The target is Immunity protein 51 of a polymorphic toxin system from Mycobacteriaceae, possibly a single domain of it.

Target sequence: MDPFFLDDEDPASVALLLSTGDLTVDAAVEAHGHTPNGDFWTGVAEYLISNYRPDLSDVFEFDPEAGTFAAYGNRDQLLALADLMRPAVTDSDAIGALISTATAAGHEFDD

Starting nanobody (VHH), numbered sequentially along the chain: DVQLQASGGGSVQAGGSLRLSCVASQNPAGININGWYRQVPGSQRERVALIFSGRIKLAGSVEGRFTISRDNAKNSIYLQMNNLKPEDSAVYYCRAFYRKIYWGQGTQVTVSS

Modelled complex:
């Protein structure tokens, strides 16, 4: 699951979590003019869903904080979201390219 | 490592009130102290209250009686427990997330009839 954590302590309320603010990609996010907080990574999730996994539209409840990305939903769909996001979270070149492409397409990050 | 300290437990008669508090002893930037859980010996730990981005989720059995709140300046959370019932007796644990889940050592709440 790295760097994500799946909180399934309550099977009726499963969450996908990411601690933000100390990722290796943070410098790249800041260099592209964004704050790598929970709201930023929610924007990344929304962009990736709309462009690559529209079948996952509206299946998650996002609840970000300054230091945490959080998504609630179905366990298998959350695992798919983690797989979708992992390249952006772990690769500075990947997140840099994503920000550039999403900005050119008019996507707004709420960081 | 993060260490959580829960306090405020004790013995009270049914109908009484207690206020639990939880603080982290080491406090990395981005730690999220966000939940109260309880456990009776021999049972699974159950979620009592969760607070995340100001959104509050309460167990149905405590709605209208318990309130969770957060003090970001002190990096602490609280559980106000009113109209306590004997079935609320348990060890109460606070929980935090920072890359993984951390649990407090718990504070005993005992409600006598």

All structures and binding effects here are inferred by computation, and none has been measured.

The first candidate is F97->V in the binder's CDR3, where the phenylalanine rests against target F5, L17, L18, S19 and T68. With this edit, recognition of the target is predicted to deteriorate. No reliable pose emerges, probably because valine is too short to cover this largely hydrophobic patch. The starting design remains the running best.

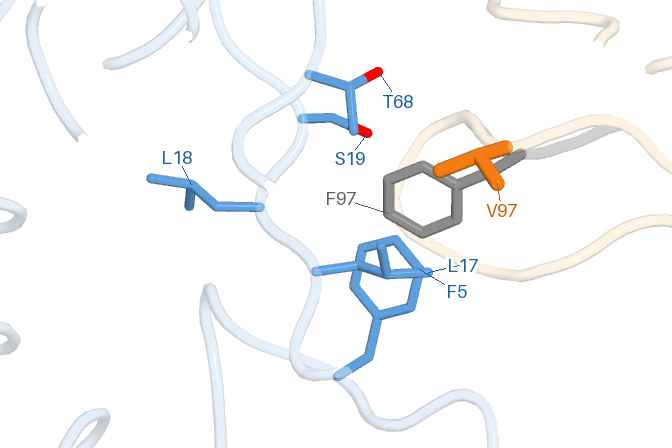
F97->V beside target F5, L17, L18, S19 and T68, with the old side chain gray, the new one orange and target residues blue. Only one of the repeated predictions is pictured each time, with dashes for its possible hydrogen bonds; some don't hold up in repeat predictions, and the text doesn't count them.

Next is I51->F/K100->I. Binder I51 in CDR2 only grazes target E65, while K100 in CDR3 lies against target F5. Per the model, binding moves neither appreciably up nor down. F51 merely brushes target D63, and I100 still meets F5, so lysine's charge seems dispensable there. Nearby CDR2 contacts shuffle, and neither edit is kept.

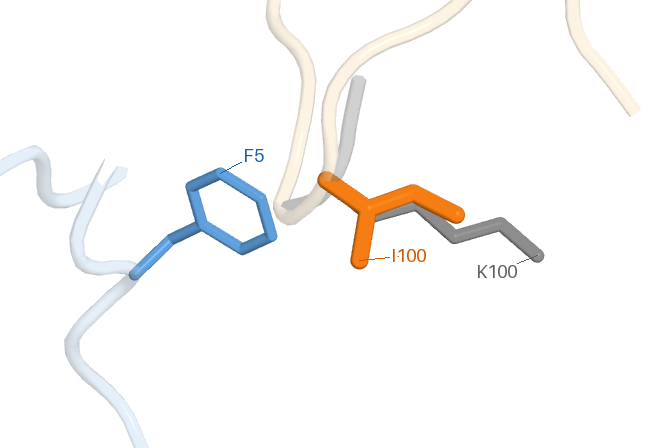
K100->I next to target F5.

In S53->N/Y98->H, the outgoing CDR2 serine hydrogen-bonds to target D63, P64 and E65, and the CDR3 tyrosine touches target S19 and hydrogen-bonds to D22. When the pair is introduced, the modelled complex is weaker. There is no dependable pose to inspect, and the loss cannot be assigned to either edit alone. Both are dropped.

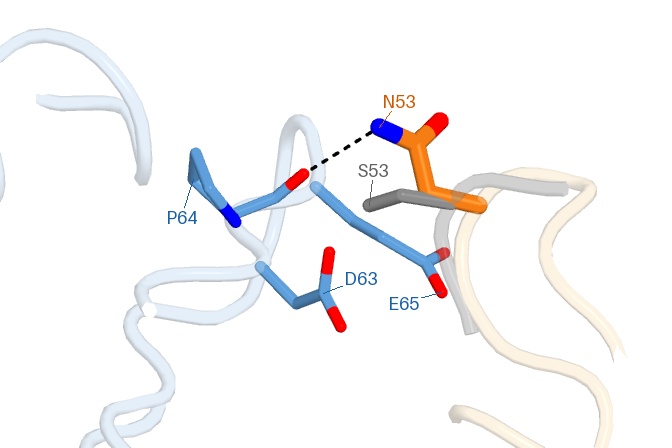
S53->N with target D63, P64 and E65.

F52->Y adds a hydroxyl to a CDR2 ring that sits against target D63, E65, T68 and A70. The edit weakens predicted affinity. The tyrosine keeps D63 and hydrogen-bonds to target Y72, but leaves E65, T68 and A70. Extra bulk may be hard to accommodate here, even with a new hydrogen bond, and the edit is discarded.

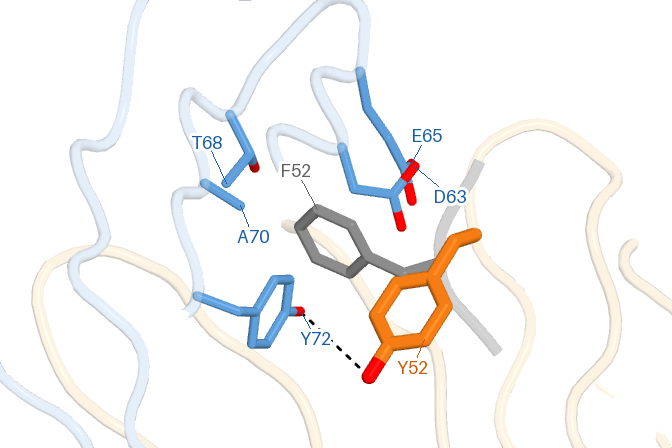
F52->Y among target D63, E65, T68, A70 and Y72.

F52->G removes that same ring from its place against target D63, E65, T68 and A70. Recognition is expected to improve. Glycine hardly touches the target, but binder R55 now lies against target Y72, and the backbone of binder S53 switches its hydrogen bond from target E65 to D63. The ring may have been keeping the loop from settling. This becomes the running best.

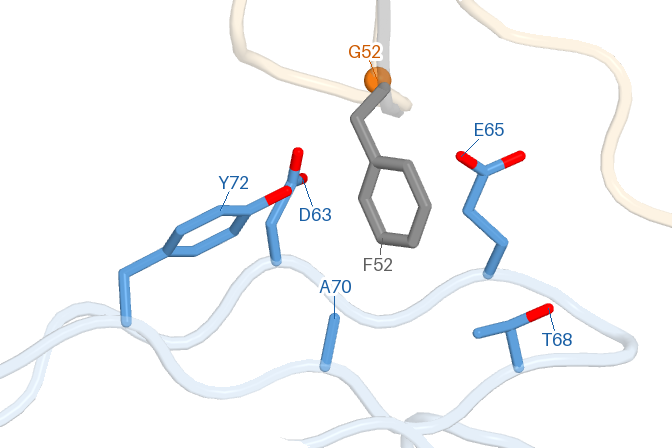
F52->G among target D63, E65, T68, A70 and Y72.

S53->M replaces a serine that now hydrogen-bonds to target D63 and the P64 backbone while touching E65. Modelled binding moves sharply downward from the running best. Methionine retains the main-chain bond to D63 and the E65 contact, but loses the serine's other hydrogen bonds. A long, nonpolar side chain seems ill suited to this polar loop, so it is not adopted.

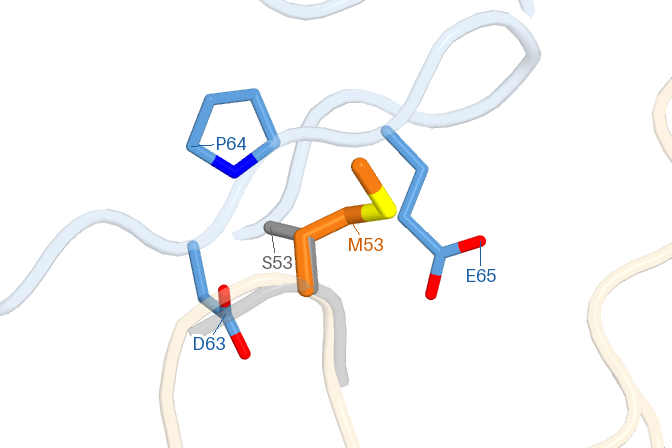
S53->M with target D63, P64 and E65.

G52->A puts a methyl group on the binder's glycine, which only skims target D63 and E65. The predicted complex is weaker. Alanine makes equally faint contact, but the backbone bond from binder S53 reverts from D63 to E65, as it was with phenylalanine. This suggests that the loop benefits from glycine's backbone freedom or its lack of a side chain. Glycine stays.

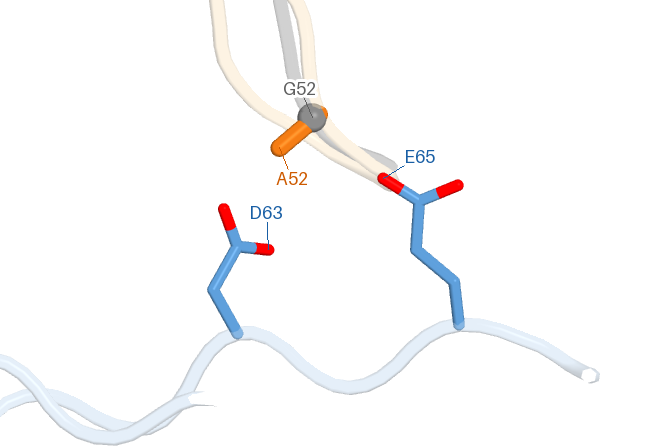
G52->A near target D63 and E65.

N32->A shortens a CDR1 residue in marginal contact with target E65 and T68. The edit lowers computed affinity and is set aside. Alanine brushes the same residues, so the contacts do not explain the loss.

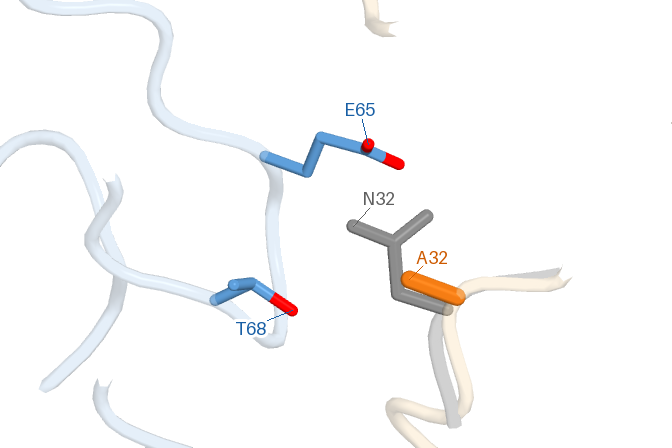
N32->A near target E65 and T68.

F97->R puts a charge in place of the binder's ring on target F5, L17, L18, S19 and T68. Recognition is predicted to deteriorate severely, and no trustworthy pose is found. Although the target is acidic overall, this patch probably needs a flat, nonpolar partner. Phenylalanine is retained.

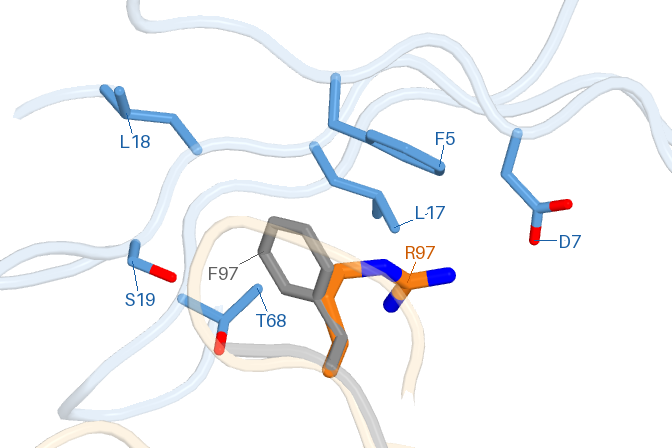
F97->R, laid onto the earlier design's pose, with target F5, D7, L17, L18, S19 and T68.

G54->K/K57->E changes two CDR2 positions. Binder G54 hydrogen-bonds to target D63 through its backbone, and K57 has no consistent contact. Per the model, binding moves upward. K54 keeps the backbone bond, E57 gains a hydrogen bond to target S13, and framework W103 rests against target E9. The new bond may help, as may a lysine near the acidic loop, but the credit cannot be divided. Both edits enter the running best.

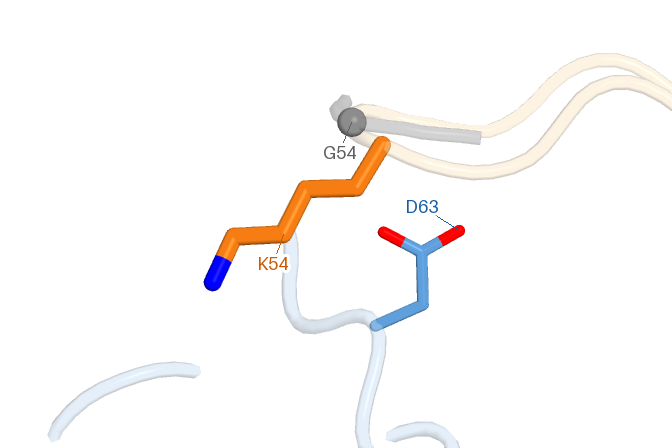
G54->K beside target D63.

R95->G/R99->Q removes two CDR3 arginines. R95 forms a salt bridge with target D7, while R99 forms one with D22 and hydrogen-bonds to S19 and the D22 backbone. The modelled complex is far weaker. G95 makes no lasting contact, Q99 keeps only its main-chain bond to S19, and binder W103 leaves target E9. Losing the salt bridges is the likely cause, though their shares are unknown. The pair is rejected.

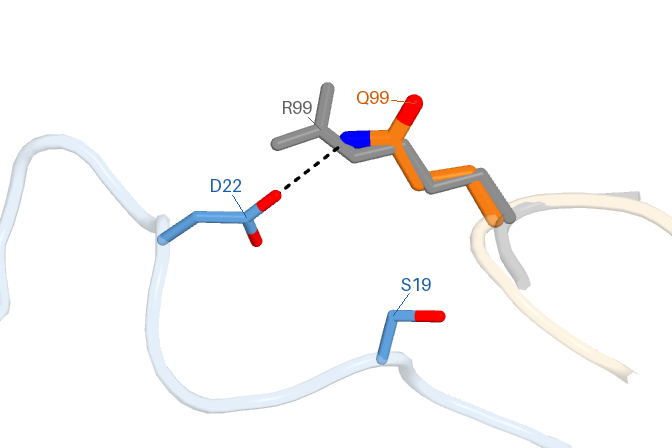
R99->Q with target S19 and D22.

R55->Y/R95->H also exchanges two binder arginines. R55 pairs with target E61, lies against Y72 and hydrogen-bonds to S13 and, by its backbone, D63, while R95 pairs with D7. These edits greatly weaken predicted affinity and leave no credible pose. Neither tyrosine nor a mostly neutral histidine is likely to replace a salt bridge, but either edit could dominate. Both arginines stay.

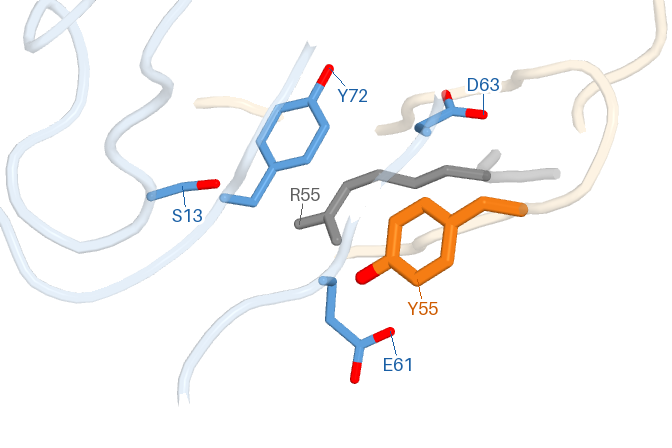
R55->Y with target S13, E61, D63 and Y72.

S53->N is now tried alone, in the remodelled CDR2. The serine hydrogen-bonds to target D63 and the P64 backbone and touches E65. Recognition is expected to improve. Asparagine keeps the main-chain bond to D63, the P64 bond that methionine lost, and the E65 contact. Its amide may fit the loop better, though no added contact explains the gain. The earlier loss with S53->N/Y98->H could therefore reflect either H98 or the different CDR2. N53 joins the running best.

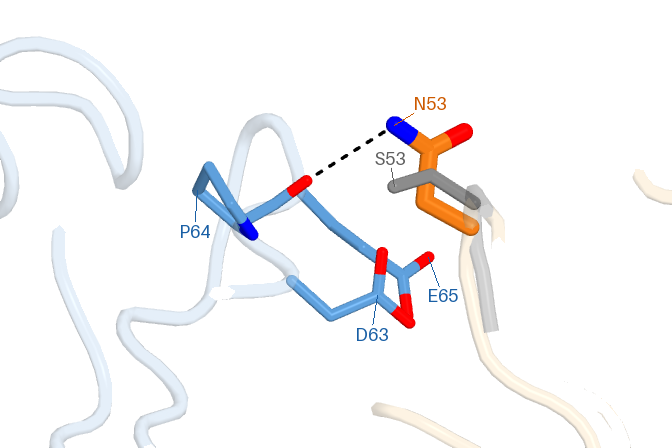
S53->N with target D63, P64 and E65.

G30->L adds a side chain in CDR1, where the glycine is only just in reach of target G67 and T68. Computed binding stays about level. Leucine reaches target G21 and D22, and binder N32 hydrogen-bonds to target T68. Such small or polar neighbours probably offer leucine little hydrophobic burial, and the edit is not carried forward.

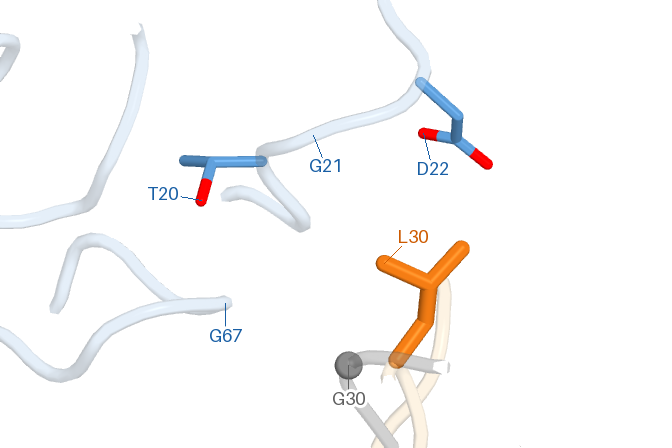
G30->L near target T20, G21, D22 and G67.

F97->M offers a flexible, nonpolar substitute for the ring on target F5, L17, L18, S19 and T68. The predicted complex is much weaker. Methionine holds only F5 and L17, and binder Y98 comes away from target S19. Taken with valine and arginine, this suggests that the ring's breadth and rigidity matter as well as its hydrophobicity. F97 remains.

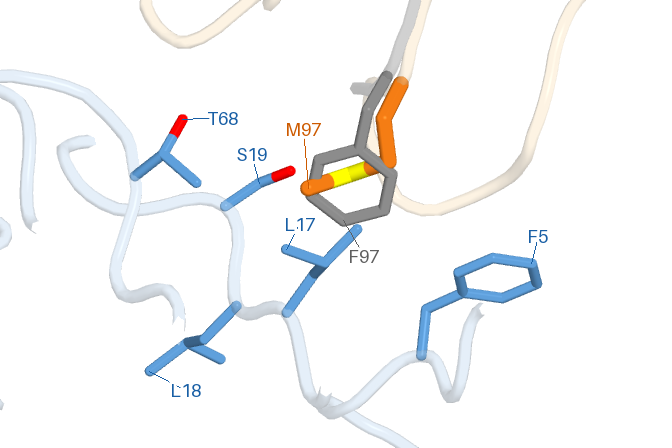
F97->M beside target F5, L17, L18, S19 and T68.

Y98->D replaces the binder tyrosine that lies on target S19 and D22 and hydrogen-bonds to D22. The edit leaves predicted affinity roughly as is. Aspartate barely reaches S19, and binder R55 and F97 lose some packing with target E61 and L18, respectively. The tyrosine's contacts apparently contribute little, but with no gain the running best is unchanged.

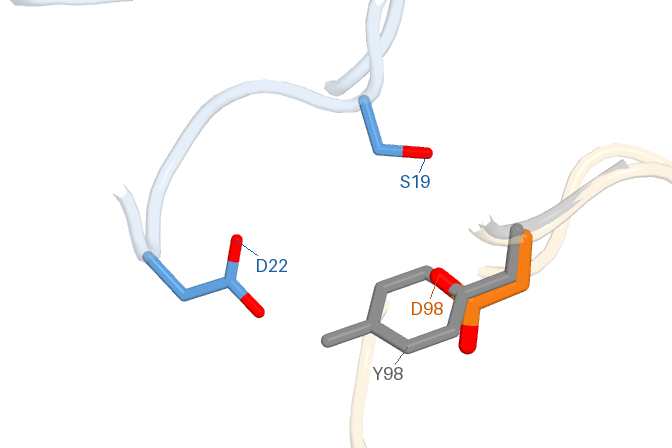
Y98->D with target S19 and D22.

R95->D reverses the charge of the binder residue paired with target D7. Recognition is predicted to deteriorate. The salt bridge gives way to neighbouring negative charges, whose repulsion likely outweighs new contacts such as binder Y37 against target E9. This agrees with both paired edits that removed R95, and the arginine is kept.

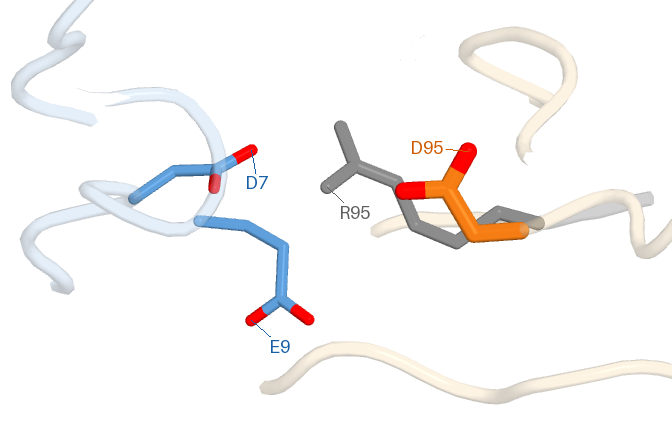
R95->D near target D7 and E9.

The overall best carries F52->G/S53->N/G54->K/K57->E, all in CDR2. It is predicted to bind far better than the starting design, with a confidently modelled interface.

Final sequence: DVQLQASGGGSVQAGGSLRLSCVASQNPAGININGWYRQVPGSQRERVALIGNKRIELAGSVEGRFTISRDNAKNSIYLQMNNLKPEDSAVYYCRAFYRKIYWGQGTQVTVSS

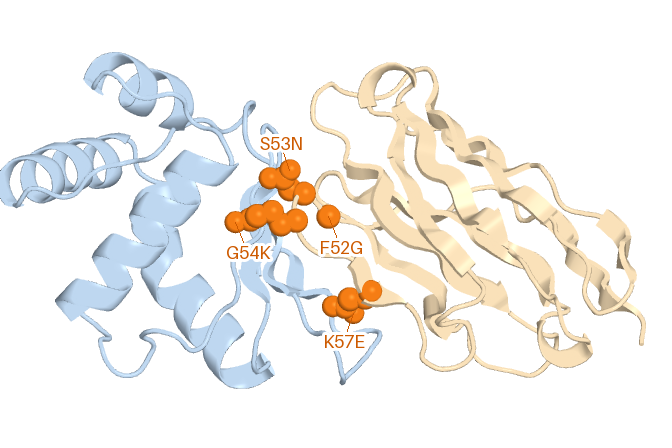
The whole final complex, with the target pale blue, the binder pale orange and side chains that differ from the start as orange spheres.

Against this target, the predictions favor an aromatic anchor surrounded by positive charges. Binder F97 covers the patch at target F5, L17, L18, S19 and T68, with I101 also against F5. Binder R95 and R47 meet target D7, with R47 also reaching D10, while R55 pairs with target E61, R70 with E65 and R99 with D22. Of these arginines, only R95 is tested alone, and R47 and R70 are never edited.

Along the target's D63 to E65 loop, the predictions favor glycine at binder position 52, asparagine at 53, and backbone hydrogen bonds to D63 from positions 53 to 55. K54 and E57 are favored as a pair, and N32 is preferred over alanine. Binder positions 30, 51, 98 and 100 tolerate the nearly neutral edits tried. The things to avoid are a small, flexible or charged replacement for F97, a side chain at 52, a long nonpolar one at 53, an acid facing target D7, and loss of the salt-bridging arginines.